# Antibody Fv variants against a DUF1858 domain-containing protein

The target is a DUF1858 domain-containing protein from the Terrabacteria group.

Target sequence: MIEIDADATIYQIVKDYPVIKEIMVELGFKDILKPGLLQSVGRIMSINKGCSMKNIPIIEAQNVFKANGFYLRIQD

Starting Fv, numbered sequentially along each chain: VH: EVQLQQSGAELARPGASVKLSCKASGYTFDYDVNQWVKQRPGQGLEWIGAIAMESGFKRYIQNFKGKATLTADKSSSTAYMQLSSLASEDSAVYYCARIEVEPFTRLEDYWGQGTSVTVSS VL: DIVMTQSPASLSMAIGEKVTIRCITSTDTGDDINWYQQKPGEPPKLLISEAKSRFPGVPSRFSSSGYGTDFVFTIENMLSEDVADYYCLQLHGASWTFGGGTKLEIK

Here is the predicted structure of the unmutated complex.
């Protein structure tokens, strides 16, 4: 299982693993498909912070990533 | 013409606060992020933080947490930075920037002209 | 926060000489390094993005290489208009950091 850091930037995670863009859409981050958002907001946003802003329990996000072959590492 | 227009020079007393502004014109971009950078006289560049213009989401580098407060008004394309509890080390030029934005078909860097803040003793 | 160590802090070079500036990052930053030039009284100007990609209009005598933690910026055949301060920037982390800068002067 591939490990990714929930506090890494979304830009960097998607650059390393493009399929994560689709996973983010499944979680409810549909705006990630909009042109330019990844290059701008994505450089300062993380999965952890994004989930917090959207009131998505981080454990639910971890389960969705696990179903897609990724371990979402959560600090604390 | 793309332009980041910053507010005028500030002269302030120790312990006061100042609020700087940065207005973007000549383009629109729904997912714009505005960055702030400090440069003391004869010193290097220090990244302060960034704010997503639409959502208000912000990031600060550790050294500026508690010193700088970033806000944004998307409707006027204006970003603001308030500096609090001013001290002599806050005397600097402060730049706003839109770094590596893609409002068109290629990456662009836009920088304001800088705002001088002087904290008198 | 990612620490950037830029060297040298200052450099005096003759016209036509090769300028070399290094930037070392505290953690792996991939190719997420930009290089900036700043002349007195002006904001910084982007020269190189993604560690090696010259921005449009930047002369070919400017180049950079590196990946991960060790990055090198080079000016071949220094000209008088290259007198400026130079900075690396990492934009890999959620918070960004500049290197300490290099003041380039004519010998």
């Amino acid at each position: 299982m591939i490990e990714i850091d929930a506090d890494a930037t979304i830009y960097q995670i998607v650059k390393d693993y493009p399929v994560i863009k689709e996973i983010m859409v499944e979680l409810g981050f549909k705006d990630i498909l909009k042109p330019g958002l990844l290059q701008s907001v994505g450089r300062i946003m993380s999965i952890n912070k994004g989930c917090s802003m959207k009131n998505i329990p981080i454990i639910e996000a971890q389960n969705v990533f696990k179903a897609n072959g990724f371990y979402l590492r959560i600090q604390d | 013409e793309v332009q980041l227009q910053q507010s005028g020079a500030e002269l302030a007393r120790p312990g006061a606060s100042v609020k700087l502004s940065c207005k973007a014109s000549g383009y629109t971009f729904d997912y714009d992020v505005n960055q702030w950078v400090k440069q003391r006289p004869g010193q290097g560049l220090e990244w302060i933080g960034a704010i997503a213009m639409e959502s208000g989401f912000k990031r600060y580098i550790q050294n500026f947490k508690g010193k700088a407060t970033l806000t944004a008004d998307k409707s006027s394309s204006t970003a603001y930075m308030q500096l609090s509890s001013l001290a002599s080390e806050d005397s600097a030029v402060y730049y706003c920037a839109r770094i590596e934005v893609e409002p068109f078909t290629r990456l662009e860097d836009y920088w304001g002209q800088g705002t001088s803040v002087t904290v008198s003793s | 926060d990612i620490v950037m160590t830029q060297s040298p802090a200052s450099l005096s070079m003759a016209i036509g000489e090769k300028v070399t500036i290094r930037c070392i990052t505290s953690t792996d930053t991939g190719d997420d390094i930009n290089w900036y030039q700043q002349k007195p009284g002006e904001p910084p100007k982007l020269l190189i993005s993604e560690a090696k990609s010259r921005f449009p209009g930047v002369p070919s005598r400017f180049s950079s290489s590196g990946y991960g933690t060790d990055f090198v910026f080079t000016i071949e055949n220094m000209l008088s208009e290259d007198v400026a301060d130079y900075y690396c920037l990492q934009l890999h982390g959620a918070s960004w950091t500049f290197g300490g800068g290099t003041k380039l002067e004519i010998k």

Every structure and binding effect described here is predicted by computation rather than measured.

## 1. VH 28, VL 94 and VL 96

The replacements are VH threonine 28 to valine, VL alanine 94 to leucine and VL tryptophan 96 to phenylalanine. VH Thr28 makes no steady contact. In CDR-L3, VL Ala94 grazes target Thr9, Arg43 and Ile44, and VL Trp96 packs against Arg43.

This sequence is predicted to bind more loosely than the starting design, which remains the working design. VL Leu94 packs against target Thr9 and Ile44 through Ser46, and VL Phe96 still meets Arg43, but VL Leu91 loses that arginine. Poorer enclosure of Arg43 may outweigh the added packing.

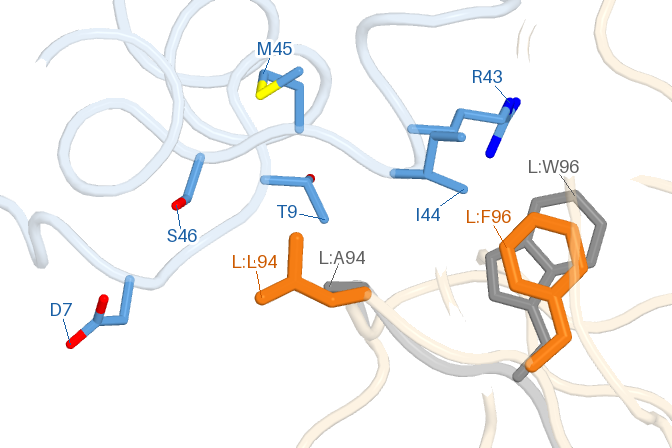
VL alanine 94 to leucine and tryptophan 96 to phenylalanine near target Thr9, Arg43 and Ile44, with old side chains gray, new ones orange and target residues blue. These views use one predicted model apiece and draw its polar contacts as dashes; the description keeps to bonds found in a majority of the models.

## 2. VH 29, VH 31 and VL 93

This variant takes VH phenylalanine 29 to tyrosine, VH tyrosine 31 to proline and VL glycine 93 to leucine. In CDR-H1, VH Phe29 lies against target Gly36 and Ser40, while VH Tyr31 covers Lys34 and Leu37 and bonds to Ser40 through its backbone. VL Gly93 skims Thr9 and Arg43.

The predicted interaction loses strength against the working design. The pose shifts, VH Tyr29 disengages, and VL Leu93 reaches target Asp7 and Ala8. VH Pro31 meets Gly36 and Leu37 but lacks an amide hydrogen, which may explain the lost Ser40 bond.

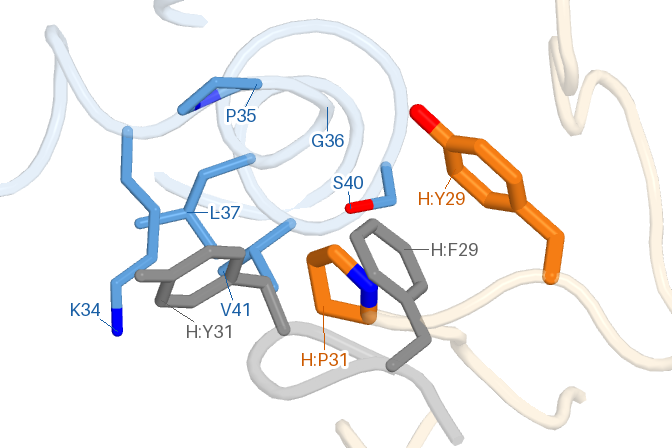
VH tyrosine 31 to proline and phenylalanine 29 to tyrosine near target Gly36, Leu37 and Ser40.

## 3. VH 31, VH 52 and VL 91

Here VH tyrosine 31 goes to glycine, VH alanine 52 to glutamine and VL leucine 91 to tyrosine. VH Tyr31 covers target Lys34 and Leu37, VH Ala52 in CDR-H2 grazes Val41 and Ile44, and VL Leu91 packs against Arg43.

Computed affinity falls steeply. VH Gln52 meets Val41 and VL Tyr91 meets Arg43, but VH Gly31 keeps only the Ser40 backbone bond, and VH Glu100 loses its salt bridge to Arg43. Lost packing and a polar amide on a greasy surface may both contribute.

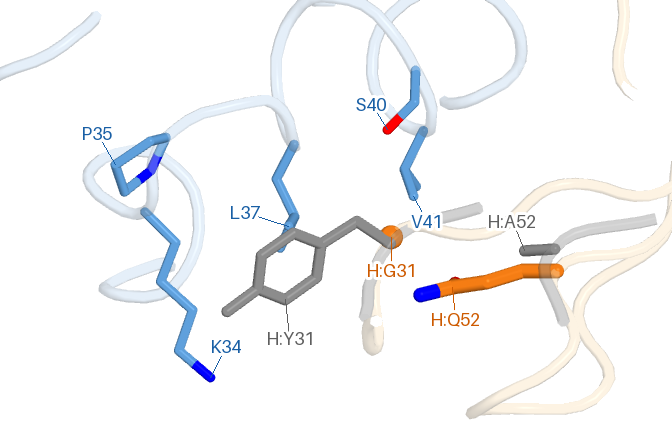
VH tyrosine 31 to glycine and alanine 52 to glutamine near target Lys34, Leu37 and Val41.

## 4. VH 52, VH 57 and VH 107

The VH replacements are alanine 52 to isoleucine, phenylalanine 57 to valine and leucine 107 to isoleucine. VH Ala52 hardly reaches target Val41 and Ile44, VH Phe57 spans Ile44, Met45, Lys49 and Met53, and VH Leu107 in CDR-H3 has no steady partner.

With these introduced, the modelled complex is tighter, and it becomes the working design. In a shifted pose, VH Ile52 packs against Val41, Ile44 and Met45, VH Val57 retains Met45 and Lys49, and VH Ile107 meets Gly36. VH Ser55 picks up Met53, and VH Arg59 bonds to the Asp7 backbone. Moving bulk from VH 57 to VH 52 plausibly fits the hydrophobic patch better.

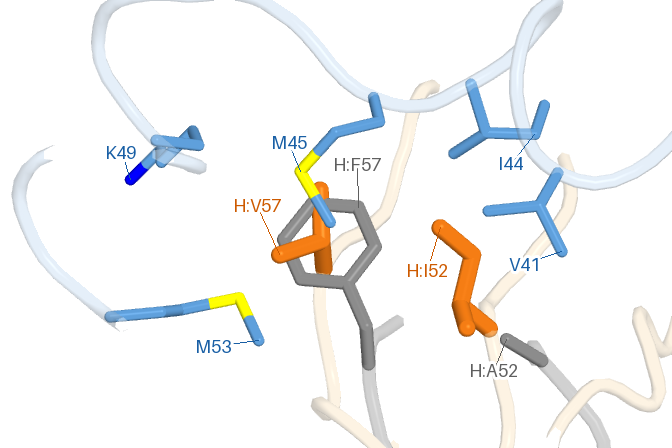
VH phenylalanine 57 to valine and alanine 52 to isoleucine near target Val41, Ile44, Met45 and Met53.

## 5. VH 107, VL 32 and VL 91

This variant takes VH isoleucine 107 to leucine, VL aspartate 32 to glutamate and VL leucine 91 to valine. VH Ile107 touches target Gly36. VL Asp32 in CDR-L1 hydrogen-bonds to Tyr11 and forms salt bridges with Lys15 and Arg43, while VL Leu91 holds Arg43 by packing and a backbone bond.

The variant is predicted to bind much worse. VL Glu32 keeps the same partners, but the shorter VL Val91 keeps only its backbone bond. Packing against Gly36 and Gln12 also disappears. These modest losses do not fully explain so large a drop.

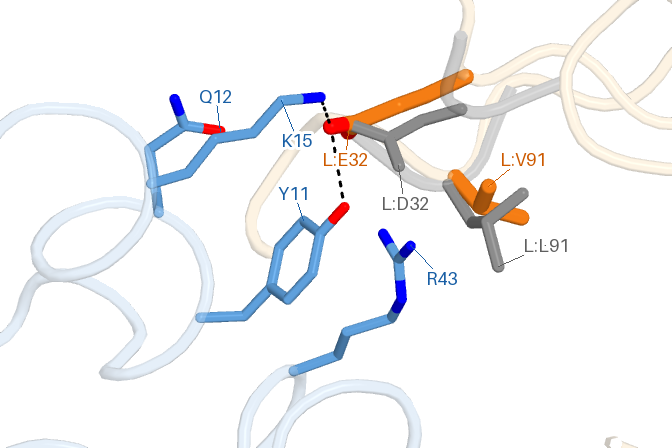
VL aspartate 32 to glutamate and leucine 91 to valine near target Tyr11, Lys15 and Arg43.

## 6. VL 91, VL 92 and VL 93

Within CDR-L3, leucine 91 goes to aspartate, histidine 92 to tyrosine and glycine 93 to serine. VL Leu91 holds target Arg43, VL His92 packs against and hydrogen-bonds to Gln12, and VL Gly93 is free.

So altered, the binder is expected to bind far more loosely. VL Asp91 forms a salt bridge with Arg43 but loses the backbone bond, and VL Tyr92 meets Ala8, Thr9 and Gln12. The pose moves, separating VH Ile52 from Met45 and VH Ser55 from Met53, which may cost more than the charge pair returns.

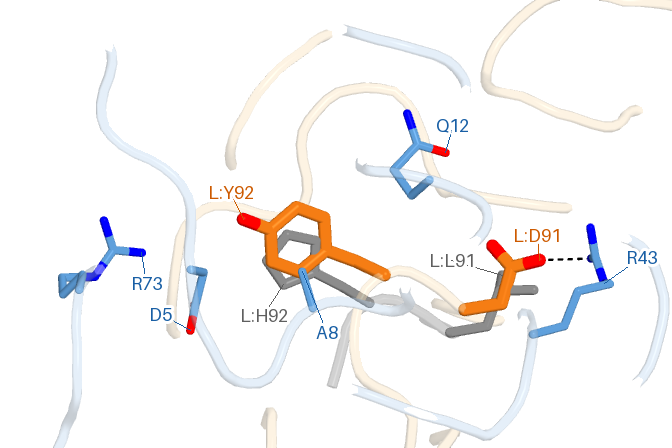
VL histidine 92 to tyrosine and leucine 91 to aspartate near target Ala8, Gln12 and Arg43, with the old binder laid onto the new pose.

## 7. VH 55, VH 99, VH 105 and VL 92

The replacements are VH serine 55 to threonine, VH isoleucine 99 to valine, VH threonine 105 to valine and VL histidine 92 to glycine. VH Ser55 touches target Met53, VH Ile99 and VH Thr105 graze Ser40 and Gly36 respectively, and VL His92 engages Gln12.

This sequence binds with essentially unchanged predicted tightness and is not retained. VH Thr55 keeps Met53 and VH Val105 gains Pro35, while VL Gly92 gives up the Gln12 bond. That bond is either dispensable or offset by the other changes.

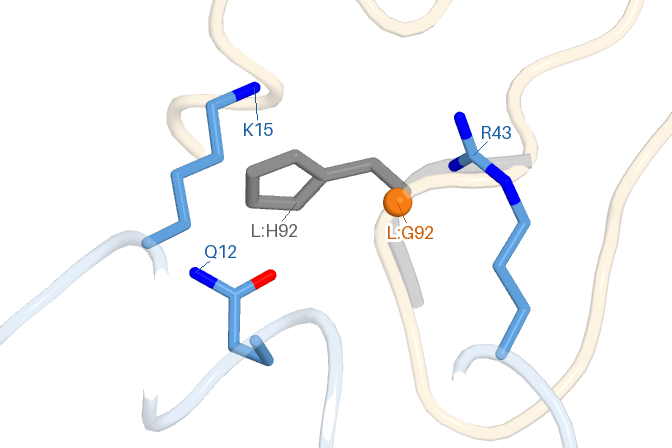
VL histidine 92 to glycine near target Gln12, Lys15 and Arg43.

## 8. VL 30, VL 92 and VL 93

In VL, glycine 30 goes to tyrosine, histidine 92 to tyrosine and glycine 93 to serine. VL Gly30 skims target Lys15, VL His92 engages Gln12, and VL Gly93 has no steady partner.

The computed interaction keeps roughly the strength of the working design, which stays. Both tyrosines pack against Lys15 and hydrogen-bond to Asp16, and VL Tyr92 still holds Gln12. However, VH Tyr31 loses a bond to target Asp31 and VH Ile107 leaves Gly36, possibly cancelling the gain.

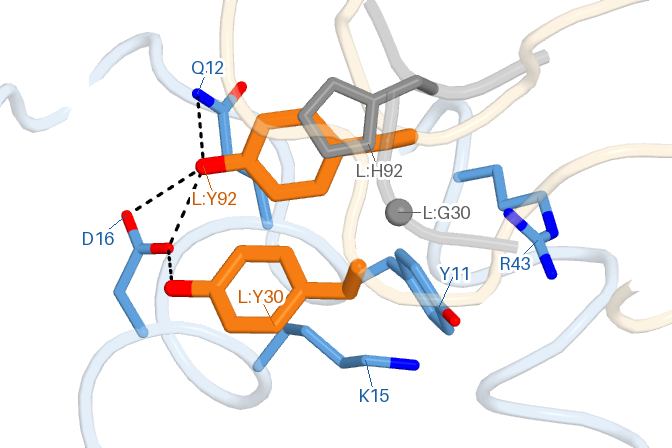
VL histidine 92 to tyrosine and glycine 30 to tyrosine near target Gln12, Lys15 and Asp16.

## 9. VH 100, VL 30 and VL 92

This variant combines VH glutamate 100 to glutamine with VL glycine 30 to tyrosine and VL histidine 92 to tyrosine. VH Glu100 has no steady contact in the working design, VL Gly30 skims target Lys15, and VL His92 engages Gln12.

Predicted affinity goes up, and this becomes the working design. Both rings again lie against Lys15 with their hydroxyls positioned to bond to Asp16, while VH Gln100 is unengaged. The contacts closely resemble those of variant 8, so they do not reveal whether neutralizing VH 100 or keeping VL Gly93 makes the difference.

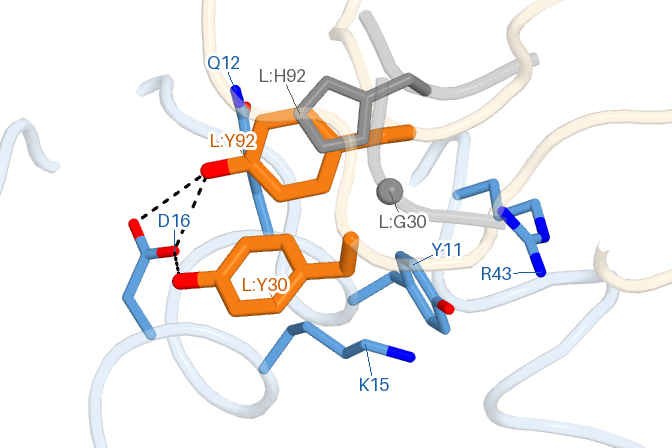
VL histidine 92 to tyrosine and glycine 30 to tyrosine beside target Tyr11, Gln12, Lys15 and Asp16.

## 10. VH 58, VH 59 and VL 92

Here VH lysine 58 goes to isoleucine, VH arginine 59 to serine and VL tyrosine 92 to asparagine. VH Lys58 grazes target Ile44. VH Arg59 bonds to the backbones of Asp7 and Ile44 and packs against Thr9 and Ile44, while VL Tyr92 engages Gln12, Lys15 and Asp16.

With these introduced, the modelled complex is much weaker. VH Ile58 gains a backbone bond to Lys49, but VH Ser59 keeps only Ile44 packing and VL Asn92 only a bond to Gln12. Both side chains seem too short to span their former partners.

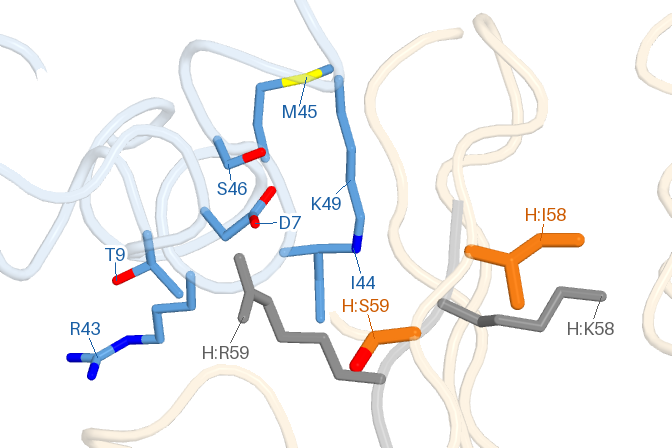
VH arginine 59 to serine and lysine 58 to isoleucine near target Asp7, Ile44 and Lys49.

## 11. VH 59, VH 102, VH 104 and VL 30

The replacements are VH arginine 59 to lysine, VH glutamate 102 to leucine, VH phenylalanine 104 to isoleucine and VL tyrosine 30 to aspartate. VH Arg59 bridges target Asp7 and Ile44, VH Glu102 is free, VH Phe104 touches Lys34, and VL Tyr30 engages Lys15 and Asp16.

The variant is predicted to bind far worse. VH Lys59 loses its bonds to the target backbone, suggesting that positive charge cannot substitute for arginine's broad guanidinium group. VH Ile104 misses Lys34, and VL Asp30 still touches Lys15 but no longer bonds to Asp16, which it may repel.

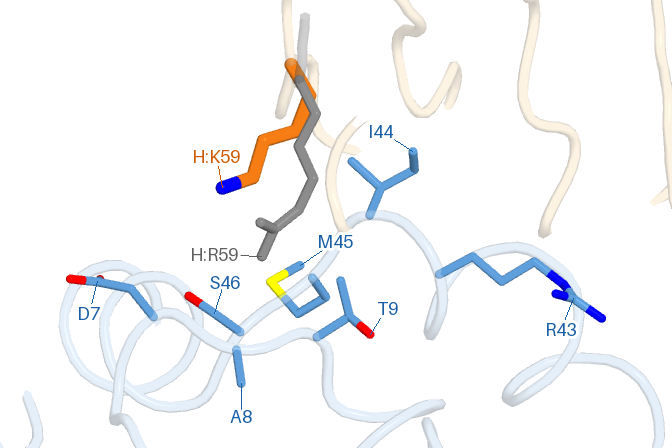
VH arginine 59 to lysine near target Asp7, Thr9 and Ile44.

## 12. VH 31, VH 32, VH 105 and VL 91

This variant takes VH tyrosine 31 to asparagine, VH aspartate 32 to alanine, VH threonine 105 to glycine and VL leucine 91 to aspartate. VH Tyr31 covers target Leu37 and Val41, VH Asp32 and VH Thr105 lack steady partners, and VL Leu91 holds Arg43.

The resulting binder is expected to bind more tightly and becomes the working design. VH Asn31 keeps Leu37, and VH Ile107 regains Gly36. Unlike in variant 6, VL Asp91 adds its salt bridge to Arg43 while preserving the packing and backbone bond. This is a plausible source of the gain, though it is not isolated.

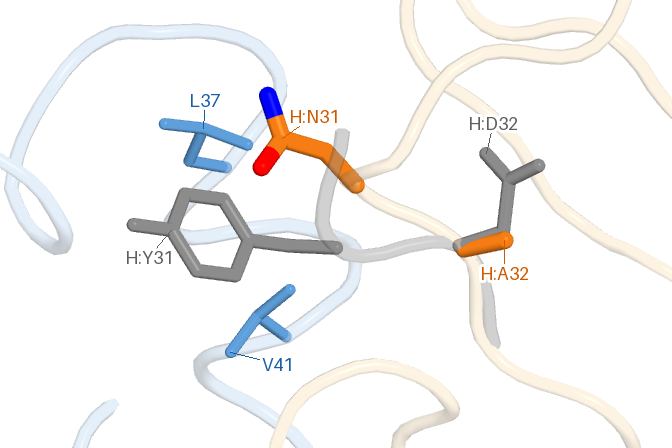
VH tyrosine 31 to asparagine and aspartate 32 to alanine near target Leu37 and Val41.

## 13. VH 52, VH 59 and VL 96

Here VH isoleucine 52 goes to tryptophan, VH arginine 59 to phenylalanine and VL tryptophan 96 to valine. VH Ile52 sits on target Val41, Ile44 and Met45, VH Arg59 bridges Asp7 and Ile44, and VL Trp96 flanks Arg43.

This sequence is predicted to bind far more loosely, and no reliable placement emerges. New contacts cannot be assigned, but tryptophan may overfill the hydrophobic patch, phenylalanine cannot make arginine's hydrogen bonds, and valine offers Arg43 little cover.

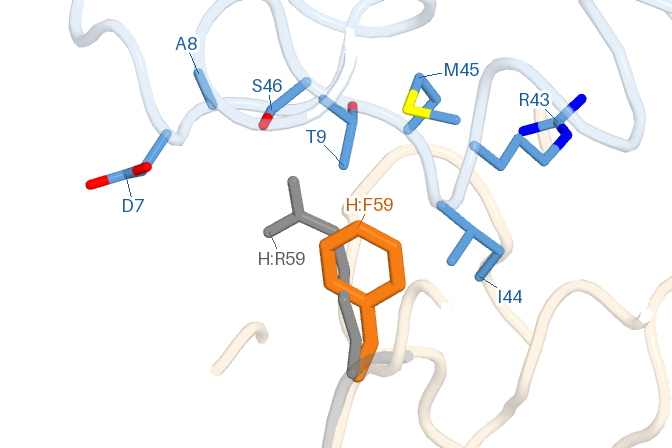
VH arginine 59 to phenylalanine near target Asp7, Thr9 and Ile44, with the variant laid onto the earlier design's pose.

## 14. VH 31, VH 107 and VL 91

The replacements are VH asparagine 31 to aspartate, VH isoleucine 107 to threonine and VL aspartate 91 to serine. These positions contact target Leu37, Gly36 and Arg43, respectively.

The computed interaction loses strength against the working design. VH Asp31 keeps Leu37, but VH Thr107 disengages and VL Ser91 retains only its backbone bond. VH Val101 trades Gly36 and Leu37 for a backbone bond to Arg43. The missing salt bridge and thinner packing probably outweigh new contacts at Gln39 and Ser40.

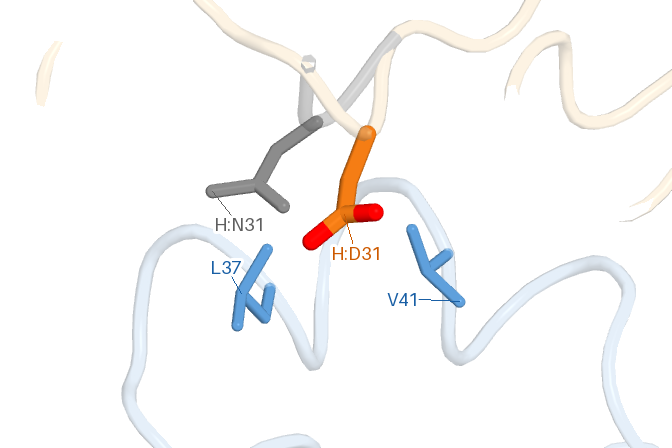
VH asparagine 31 to aspartate near target Leu37 and Val41.

## 15. VH 52, VL 32 and VL 91

This variant takes VH isoleucine 52 to lysine, VL aspartate 32 to asparagine and VL aspartate 91 to glutamate. VH Ile52 occupies the hydrophobic patch. Both aspartates pair with target Arg43, and VL Asp32 also holds Tyr11 and Lys15.

Predicted affinity drops sharply, and the binding geometry is too uncertain to give contacts. Likely liabilities are a charge on the hydrophobic patch and the loss of an acid beside Lys15 and Arg43.

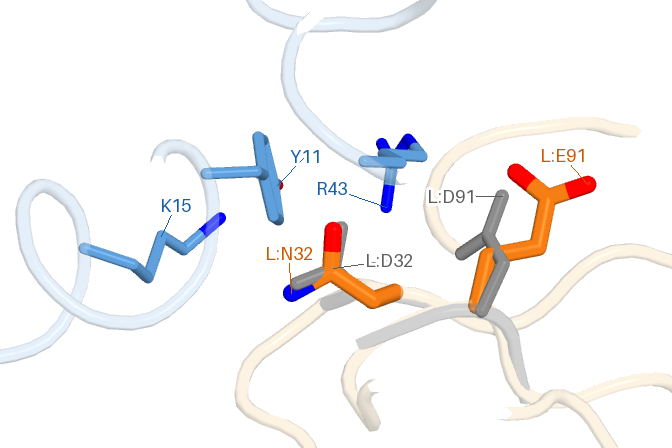
VL aspartate 32 to asparagine and aspartate 91 to glutamate near target Tyr11, Lys15 and Arg43, with the variant laid onto the earlier design's pose.

## Final design and target preferences

The best design is variant 12, which also carries the replacements of variants 4 and 9. It is predicted to bind far better than the start, with a confidently modelled interface.

Final sequence: VH: EVQLQQSGAELARPGASVKLSCKASGYTFDNAVNQWVKQRPGQGLEWIGAIIMESGVKRYIQNFKGKATLTADKSSSTAYMQLSSLASEDSAVYYCARIQVEPFGRIEDYWGQGTSVTVSS VL: DIVMTQSPASLSMAIGEKVTIRCITSTDTYDDINWYQQKPGEPPKLLISEAKSRFPGVPSRFSSSGYGTDFVFTIENMLSEDVADYYCLQDYGASWTFGGGTKLEIK

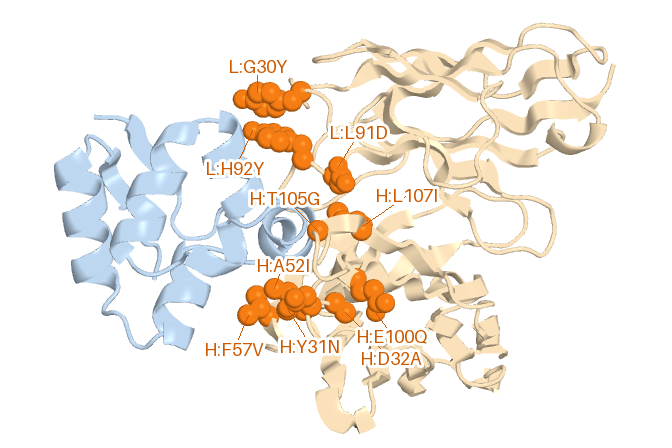
The whole final complex, with the target pale blue, the binder pale orange and side chains that differ from the start as orange spheres.

Because replacements come in groups, preferences at single positions are inferences. On target Val41, Ile44 and Met45, the predictions favor medium-sized hydrophobic side chains, with isoleucine at VH 52 and valine at VH 57. Beside them, they favor arginine at VH 59 to bond to the Asp7 and Ile44 backbones. VH Val101 and VH Ile107 supply nonpolar cover around target Gly36.

Target Arg43 is best served by aspartates at VL 32 and VL 91, provided the backbone bond from VL 91 survives, with VL Trp96 alongside. VL Asp31 and VL Asp32 pair with target Lys15, while tyrosines at VL 30 and VL 92 cover that lysine and bond to Asp16.

The predictions disfavor variants that put polar or very bulky residues at VH 52, replace VH Arg59, lengthen or neutralize VL Asp32, or shrink VL Trp96 or either tyrosine. They also argue against adding local contacts at the expense of the packing on Met45 and Arg43.